# Nanobody mutations at the surface of a cupin domain

The target was a Cupin type-2 domain-containing protein, possibly a single domain of it.

Target sequence: MDIQRNGATPSTPGPEAHFTGQVRMDMRFSRPDPARVGGVMITFEPGARTHWHTHPLGQTLIVTAGLGWAQQEGGPITEIRPGDIVWFAPGERHWHGATPTIAMTHIAIAEALDGVSVDWAEAVSDTQYRAGPG

Starting nanobody (VHH), numbered sequentially along the chain: QWQLVESGGGLVQAGGSLRLSCTASGFSVSDYFNGWYRQTAGNEREWVAFIFKSGNTKYADSVKGRFTISRDNAKNTVYLQMNSLKPEDTAVYYCATLRSPKKGKSRAELYWGQGTPVTVSS

The predicted pose of the binder on its target:
């Protein structure tokens, strides 16, 4: 049994290539072959969000704190709350982040297809983001 | 029904080039994640290159800078351009498409072509 203690290692920033606004990452894990699952805890400051992206094997979010927004391409921006479990299907373009006024923390879990878990696309513009829940 | 047909394999001298083709039917390659894998005798298939729905690409370390994956949506075809070939590149090459149910009720699986053999002689 191994316990990864929250706060035992320094946070890292979310890269500007994949995020807009202030984002920190904590508690990154991956499991050895033949497992292919990994994850990370992500905290978004108000206004912060991912770029648009897809996952070849899908992505699960477990919201743990604050208040967030998520959107799949072609759908409305939808509010996500602590205790919610969000599933993005394989190949589904989506983004997620905090609201303009309330920070959000979630655990992100994805499987890797031969070491590849994500395909990053363009930033979510302020205009797209501030359209808000519909 | 889905079908993937590879072509373009053969015998080539080390340092040479080959272009593999994978023509799809029953679906559009632009709607899915596509890749190339290879298999040597007695070993598991290993990935070589991926092309995402977005057009972004990823490569295994052993082929970076030598191989290029691309697609032609009008021909419904995925390509693997292989340059600077080495004897270690000798394998059967398979194209694959990630078949995912849109509703997520069953797991995503790779759908495979039948393979095209490539032999690189010294």
């Amino acid at each position: 049994m191994d316990i990864q203690r929250n706060g035992a290692t320094p946070s890292t920033p979310g890269p500007e290539a994949h995020f807009t606004g202030q984002v920190r990452m904590d508690m990154r894990f991956s499991r050895p072959d033949p497992a292919r699952v990994g994850g990370v805890m992500i905290t978004f400051e108000p206004g912060a969000r991912t770029h648009w992206h897809t996952h070849p094997l899908g992505q699960t979010l477990i919201v743990t704190a604050g208040l967030g927004w998520a959107q799949q391409e072609g759908g409305p921006i939808t509010e996500i709350r602590p205790g919610d479990i969000v599933w993005f299907a394989p190949g589904e373009r989506h983004w997620h982040g905090a609201t303009p006024t309330i920070a959000m923390t979630h655990i992100a879990i994805a499987e890797a297809l031969d070491g590849v878990s994500v395909d990053w696309a363009e930033a979510v513009s302020d205009t797209q983001y501030r359209a808000g829940p519909g | 029904q889905w079908q993937l047909v590879e072509s373009g394999g053969g015998l080539v001298q080390a340092g040479g080039s080959l272009r593999l083709s994978c023509t799809a039917s029953g679906f559009s390659v632009s709607d899915y994640f596509n890749g190339w894998y290879r298999q040597t005798a007695g070993n598991e298939r290993e990935w070589v290159a991926f092309i995402f729905k977005s057009g972004n690409t990823k490569y295994a370390d052993s082929v970076k800078g030598r191989f290029t994956i691309s697609r032609d949506n009008a021909k419904n075809t995925v390509y693997l351009q292989m340059n600077s070939l080495k004897p270690e590149d000798t394998a059967v090459y398979y194209c694959a498409t990630l078949r995912s149910p849109k509703k997520g009720k069953s797991r995503a699986e790779l759908y495979w072509g039948q393979g095209t053999p490539v032999t690189v002689s010294s």

All structures and binding outcomes here were predicted by computation, and none came from an experiment.

## CDR2 and CDR3 at target D119, V116 and P90

The first variant combined the binder mutations S54Y and S100M. In the starting design, the initial reference, S54 in CDR2 hydrogen-bonded to target D119, while S100 in CDR3 only grazed target P90. The modelled interaction got weaker. The variant could not be placed reliably, but tyrosine may have held its hydroxyl too far out to replace the serine's bond.

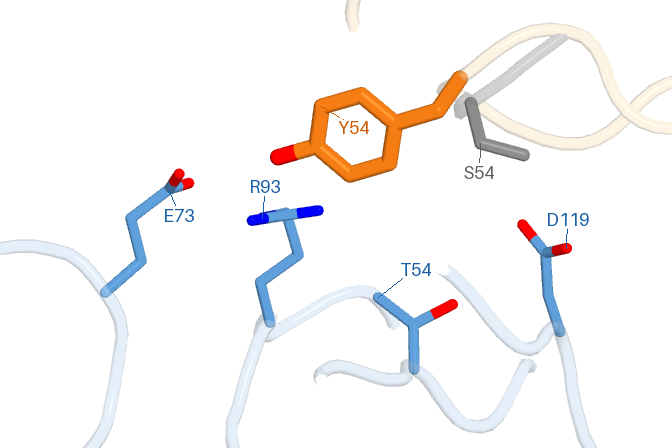
Binder S54Y, overlaid on the reference pose near target T54, R93 and D119, with the old side chain gray, the new one orange and target residues blue. Throughout, dashed lines are the polar contacts of just the one model drawn; a bond that most other predictions lack is treated as absent in the text.

F52Y and S100R came next. Binder F52 lay against target V116 and D119, and S100 sat at the edge of target P90. This pair was inferior by the score and gave no dependable binding geometry. Either the added hydroxyl or the arginine's charge could have been costly beside nonpolar surface.

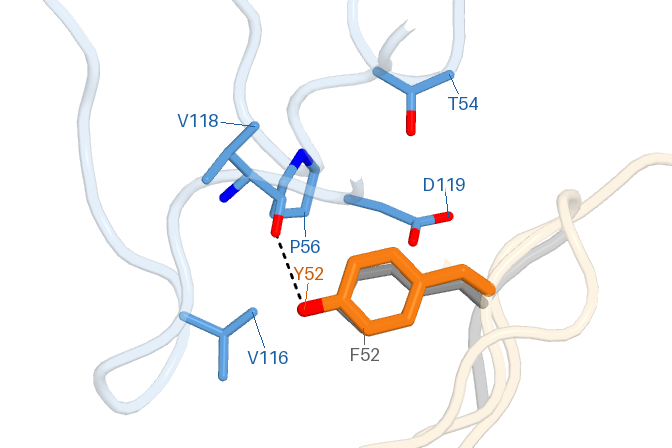
Binder F52Y among target P56, V116, V118 and D119.

S54T added a methyl group to the serine bonded to target D119, while L98N replaced a CDR3 leucine resting on target P56, L57 and L113. The predicted effect was negative. New contacts were uncertain, although a polar amide seemed a poor substitute for leucine on that hydrophobic patch.

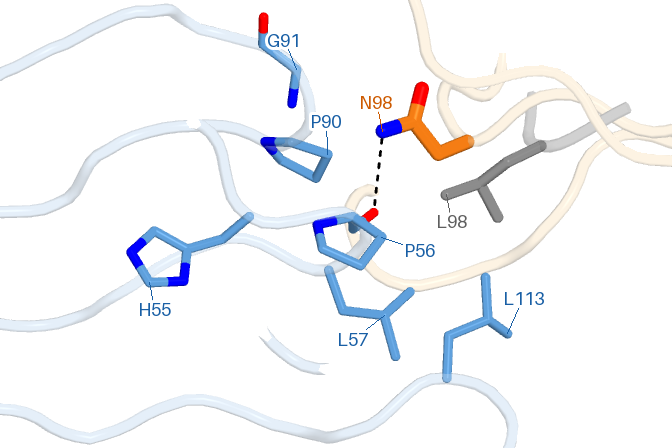
Binder L98N beside target P56, L57, P90 and L113.

Another variant paired K58I, at a lysine lying along target V116, with S100F, at the serine just reaching target P90. The modelled interface deteriorated, and the binder's position became uncertain. Simply adding hydrophobic side chains near nonpolar target residues was apparently not enough.

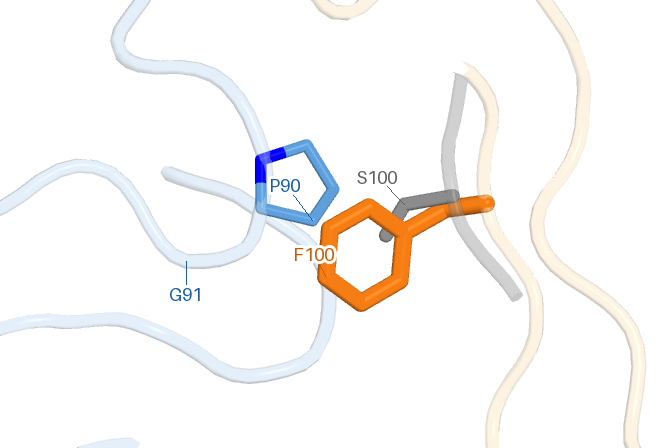
Binder S100F next to target P90 and G91.

L98Q and S100G both altered CDR3, at its contact with target P56, L57 and L113 and its faint touch on target P90. By the score, the result was inferior to the reference. No trustworthy complex emerged. Glutamine, like asparagine, may have been too polar for the patch, and glycine may have loosened the loop.

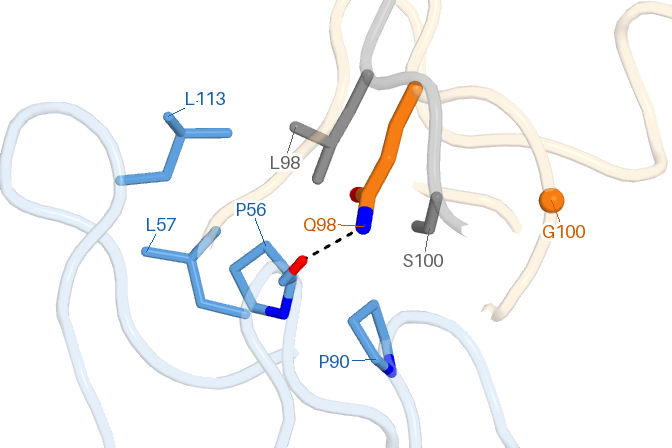
Binder L98Q and S100G with target P56, L57, P90 and L113.

F50M replaced a CDR2 ring that covered target L113, D114 and V116, and S54K replaced the hydroxyl bonded to target D119. A weaker modelled interaction followed. Lysine can pair with aspartate, but there was no reliable structure to show it doing so. Exchanging a flat ring and a short hydrogen-bond donor for flexible chains plausibly spoiled the fit.

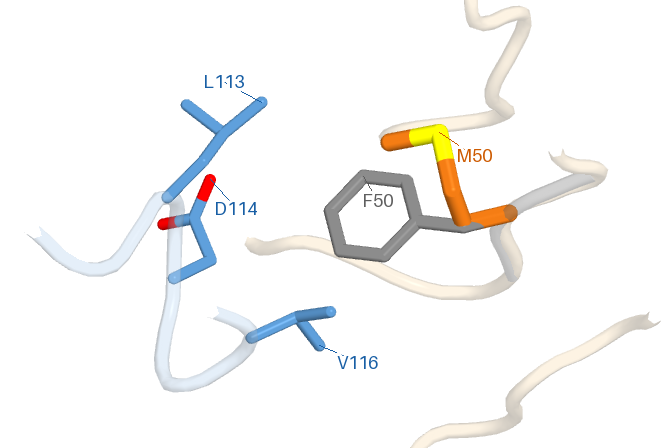
Binder F50M, superimposed on the reference pose, with target L113, D114 and V116.

S100V and A108I enlarged two small CDR3 residues: S100 brushed target P90, and A108 already rested on it. The modelled interface improved, and this variant became the reference. Both V100 and I108 now pressed against the proline. Its nonpolar ring probably suited branched aliphatic side chains, though the share of each mutation was not isolated.

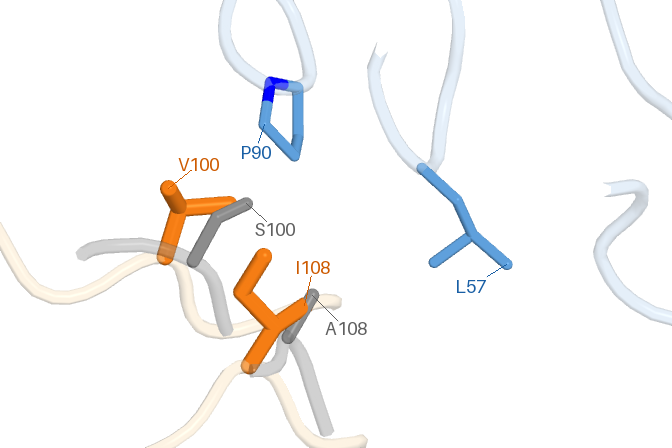
Binder A108I and S100V near target L57 and P90.

## CDR1 and CDR2 along target L113 to W120

On the reference carrying V100 and I108, F50E put an acid in place of the ring over target L113, D114 and V116, and I108V shortened a side chain touching target P90. The predicted effect was strongly negative. The model settled on no clear arrangement, but a carboxylate would likely have been repelled by target D114 and poorly accommodated by its hydrophobic neighbors.

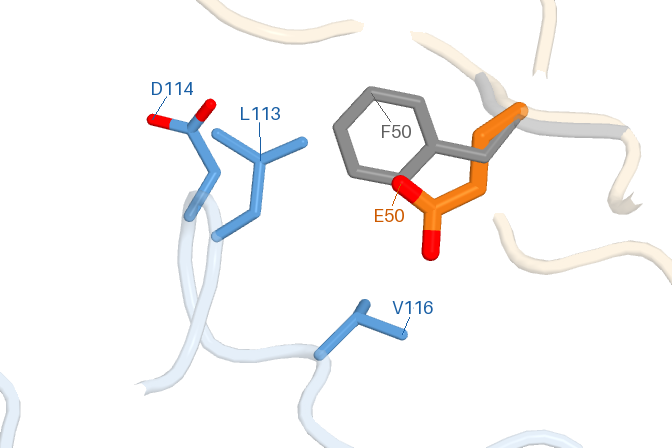
Binder F50E, placed on the reference pose, beside target L113, D114 and V116.

S54Q and N56D changed both binder residues that hydrogen-bonded to target D119. N56 also leaned on that aspartate and bonded to the backbone of target W120. The modelled interaction became much weaker, with no well-defined pose. Aspartate lacks asparagine's donor group and would have set one negative charge beside another, while glutamine may have been too long for the serine's place.

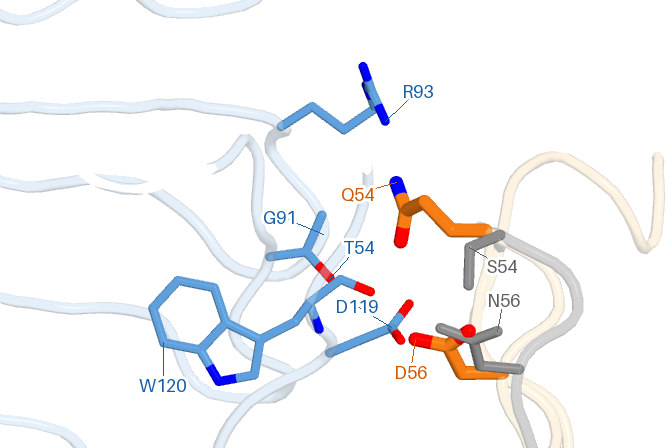
Binder N56D and S54Q, overlaid on the reference pose, with target R93, D119 and W120.

F33L was tried together with K58Q. Binder F33 in CDR1 sat against target P56 and L113, and K58 against target V116. The variant was far superior by the score, so both mutations joined V100 and I108 in the reference. Q58 kept the contact with target V116 and added a hydrogen bond to the backbone of target V118, whereas L33 only skimmed target P56 and L113. The new bond offered a plausible reason, and the smaller leucine may have eased crowding, but neither mutation was tested alone.

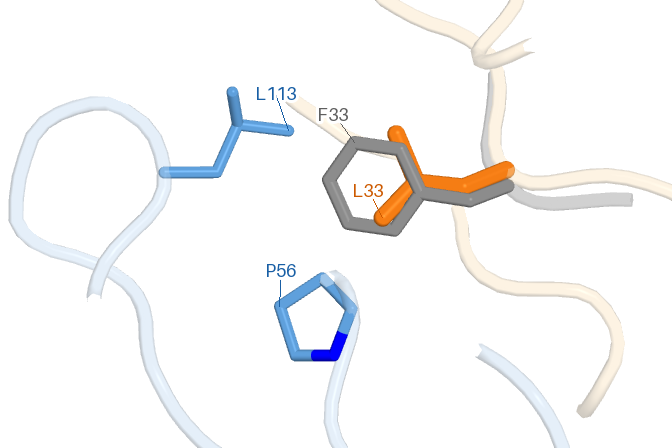
Binder F33L facing target P56 and L113.

## The rim at target D119, P90 and P56

From this reference, N56G removed the side chain bonded to target D119 and the W120 backbone, and V100L lengthened a residue lying on target P90. The modelled interface deteriorated sharply. L100 still packed against the proline, but G56 hardly reached target D119 and made neither hydrogen bond. Those missing bonds were the likelier cause, although the leucine could have contributed.

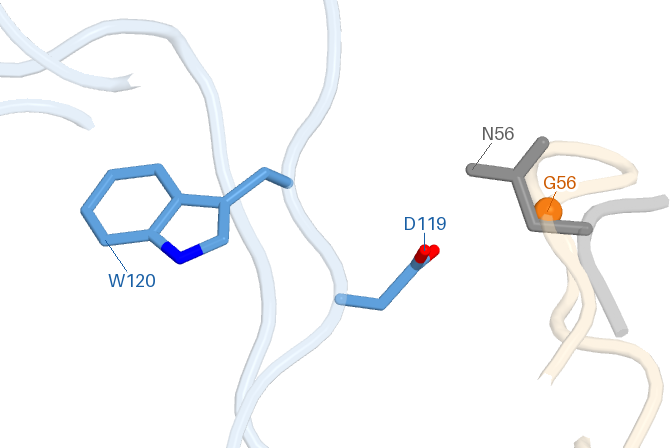
Binder N56G beside target D119 and W120.

L33V shortened the leucine in light contact with target P56 and L113, and S54R replaced the serine bonded to target D119. Together they had a large negative predicted effect and left the binding mode unresolved. As with lysine, a charge opposite to the aspartate's did not ensure a gain, perhaps because binder position 54 needed a small donor.

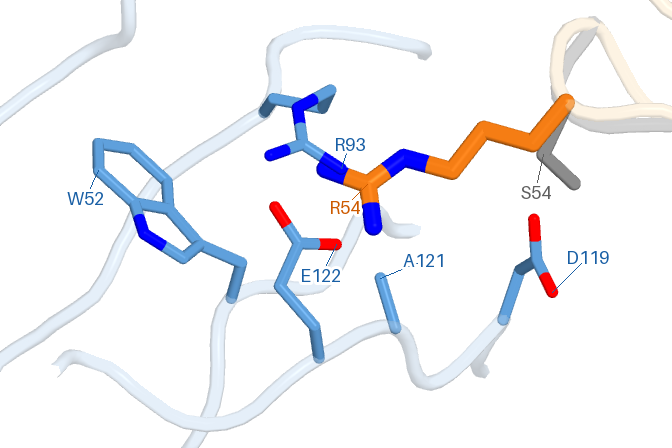
Binder S54R, laid over the reference pose, among target W52, R93, D119 and E122.

In the variant with L33I and F52R, the old leucine had lightly touched target P56 and L113, and the old phenylalanine had covered target V116 and D119. It proved far inferior by the score. No contacts could be assigned with confidence. Arginine may have been unable to replace the ring's flat packing surface, and branching near the backbone may have fitted poorly at binder position 33.

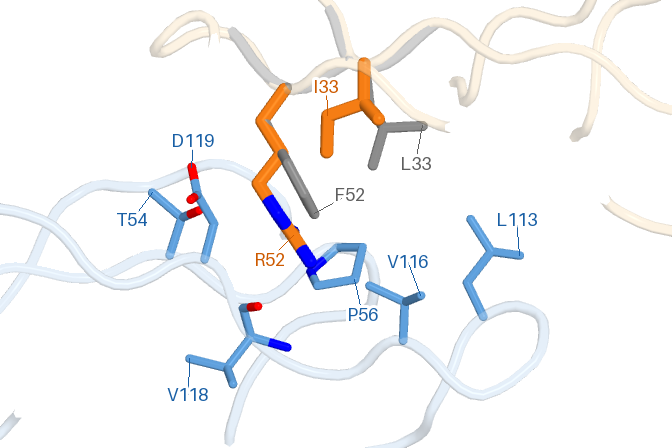
Binder F52R and L33I, superimposed on the reference pose, with target P56, L113, V116 and D119.

## Binder position 50 and target L113

F50L removed the ring that in this reference contacted target L113 and V116, while V100W put a bulky indole where valine met target P90. The modelled interaction weakened greatly, and no credible placement was found. Leucine may have underfilled one site, or tryptophan overfilled the other.

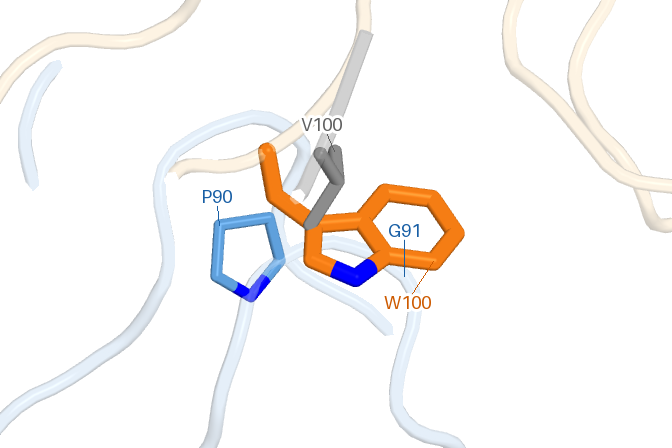
Binder V100W, placed on the reference pose, near target P90 and G91.

L33W enlarged the residue skimming target P56 and L113, and F50V shrank the one seated on target L113 and V116. Here the modelled interface deteriorated badly. With the orientation in doubt, contacts could not explain the result, but a larger ring at binder position 33 evidently did not rescue a variant lacking F50.

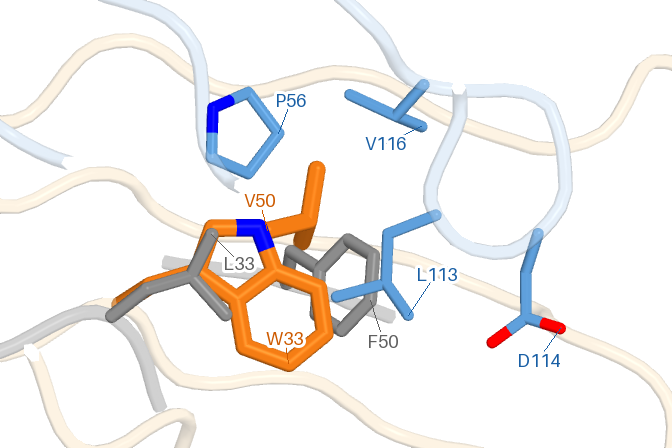
Binder F50V and L33W with target P56, L113, D114 and V116.

F50R and K53P replaced the ring on target L113 and V116 and a CDR2 lysine that hydrogen-bonded to the backbone of target G91. The predicted effect was heavily negative. R50 formed a salt bridge with target D114, touched target L113 and bonded to its backbone, but P53 made no consistent contact. Binder W47 and F52 also came away from target V116, and binder Q58 lost its bond to target V118. Arginine, proline or both may have shifted CDR2, at a cost greater than the salt bridge repaid.

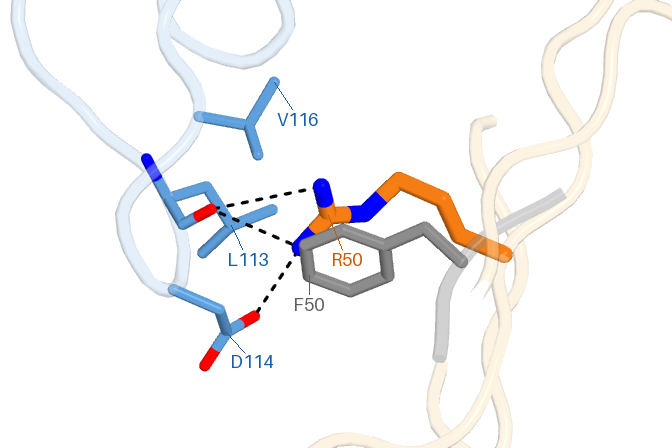
Binder F50R beside target L113, D114 and V116.

## The whole interface

The best design carried F33L, K58Q, S100V and A108I. It was far superior to the start by the score, and its interface was predicted with confidence.

Final sequence: QWQLVESGGGLVQAGGSLRLSCTASGFSVSDYLNGWYRQTAGNEREWVAFIFKSGNTQYADSVKGRFTISRDNAKNTVYLQMNSLKPEDTAVYYCATLRVPKKGKSRIELYWGQGTPVTVSS

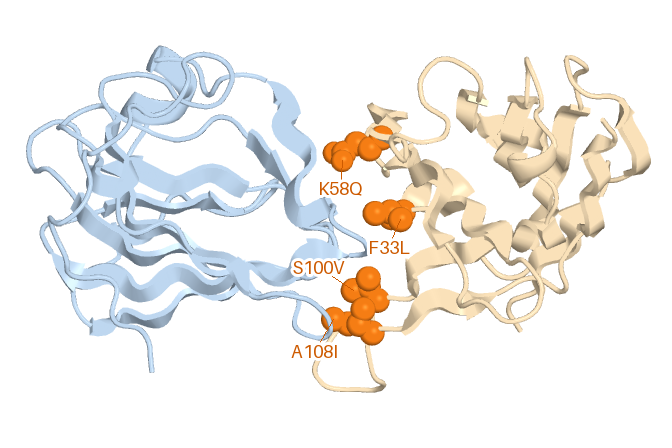
The final complex, with the target pale blue, the binder pale orange and the side chains that differ from the start as orange spheres.

The predictions favored a binder that covered the target's hydrophobic residues and hydrogen-bonded to the groups around them. Aromatic binder residues formed the center: W47, F50 and F52 met target V116, F50 also met target L113, and Y37 bonded to target D114. The framework residues Y37 and W47 were never varied, so their importance was inferred from contacts alone.

In CDR2, the predictions favored neutral polar side chains: binder S54 and N56 at target D119, N56 also at the target W120 backbone, and Q58 at the target V118 backbone. Binder K53 added a bond to the backbone of target G91. Elsewhere they favored aliphatic residues, with binder L98 on target P56 and L113, V100 and I108 on target P90, and leucine at binder position 33 when paired with Q58.

Because mutations always came in pairs, the cautions for single positions remained inferences. The predictions argued against replacing binder F50 or F52, making position 98 polar, enlarging S54, removing the N56 amide or placing a very large residue at position 100. They also disfavored trading established packing or hydrogen bonds for positive charges near target D114 and D119.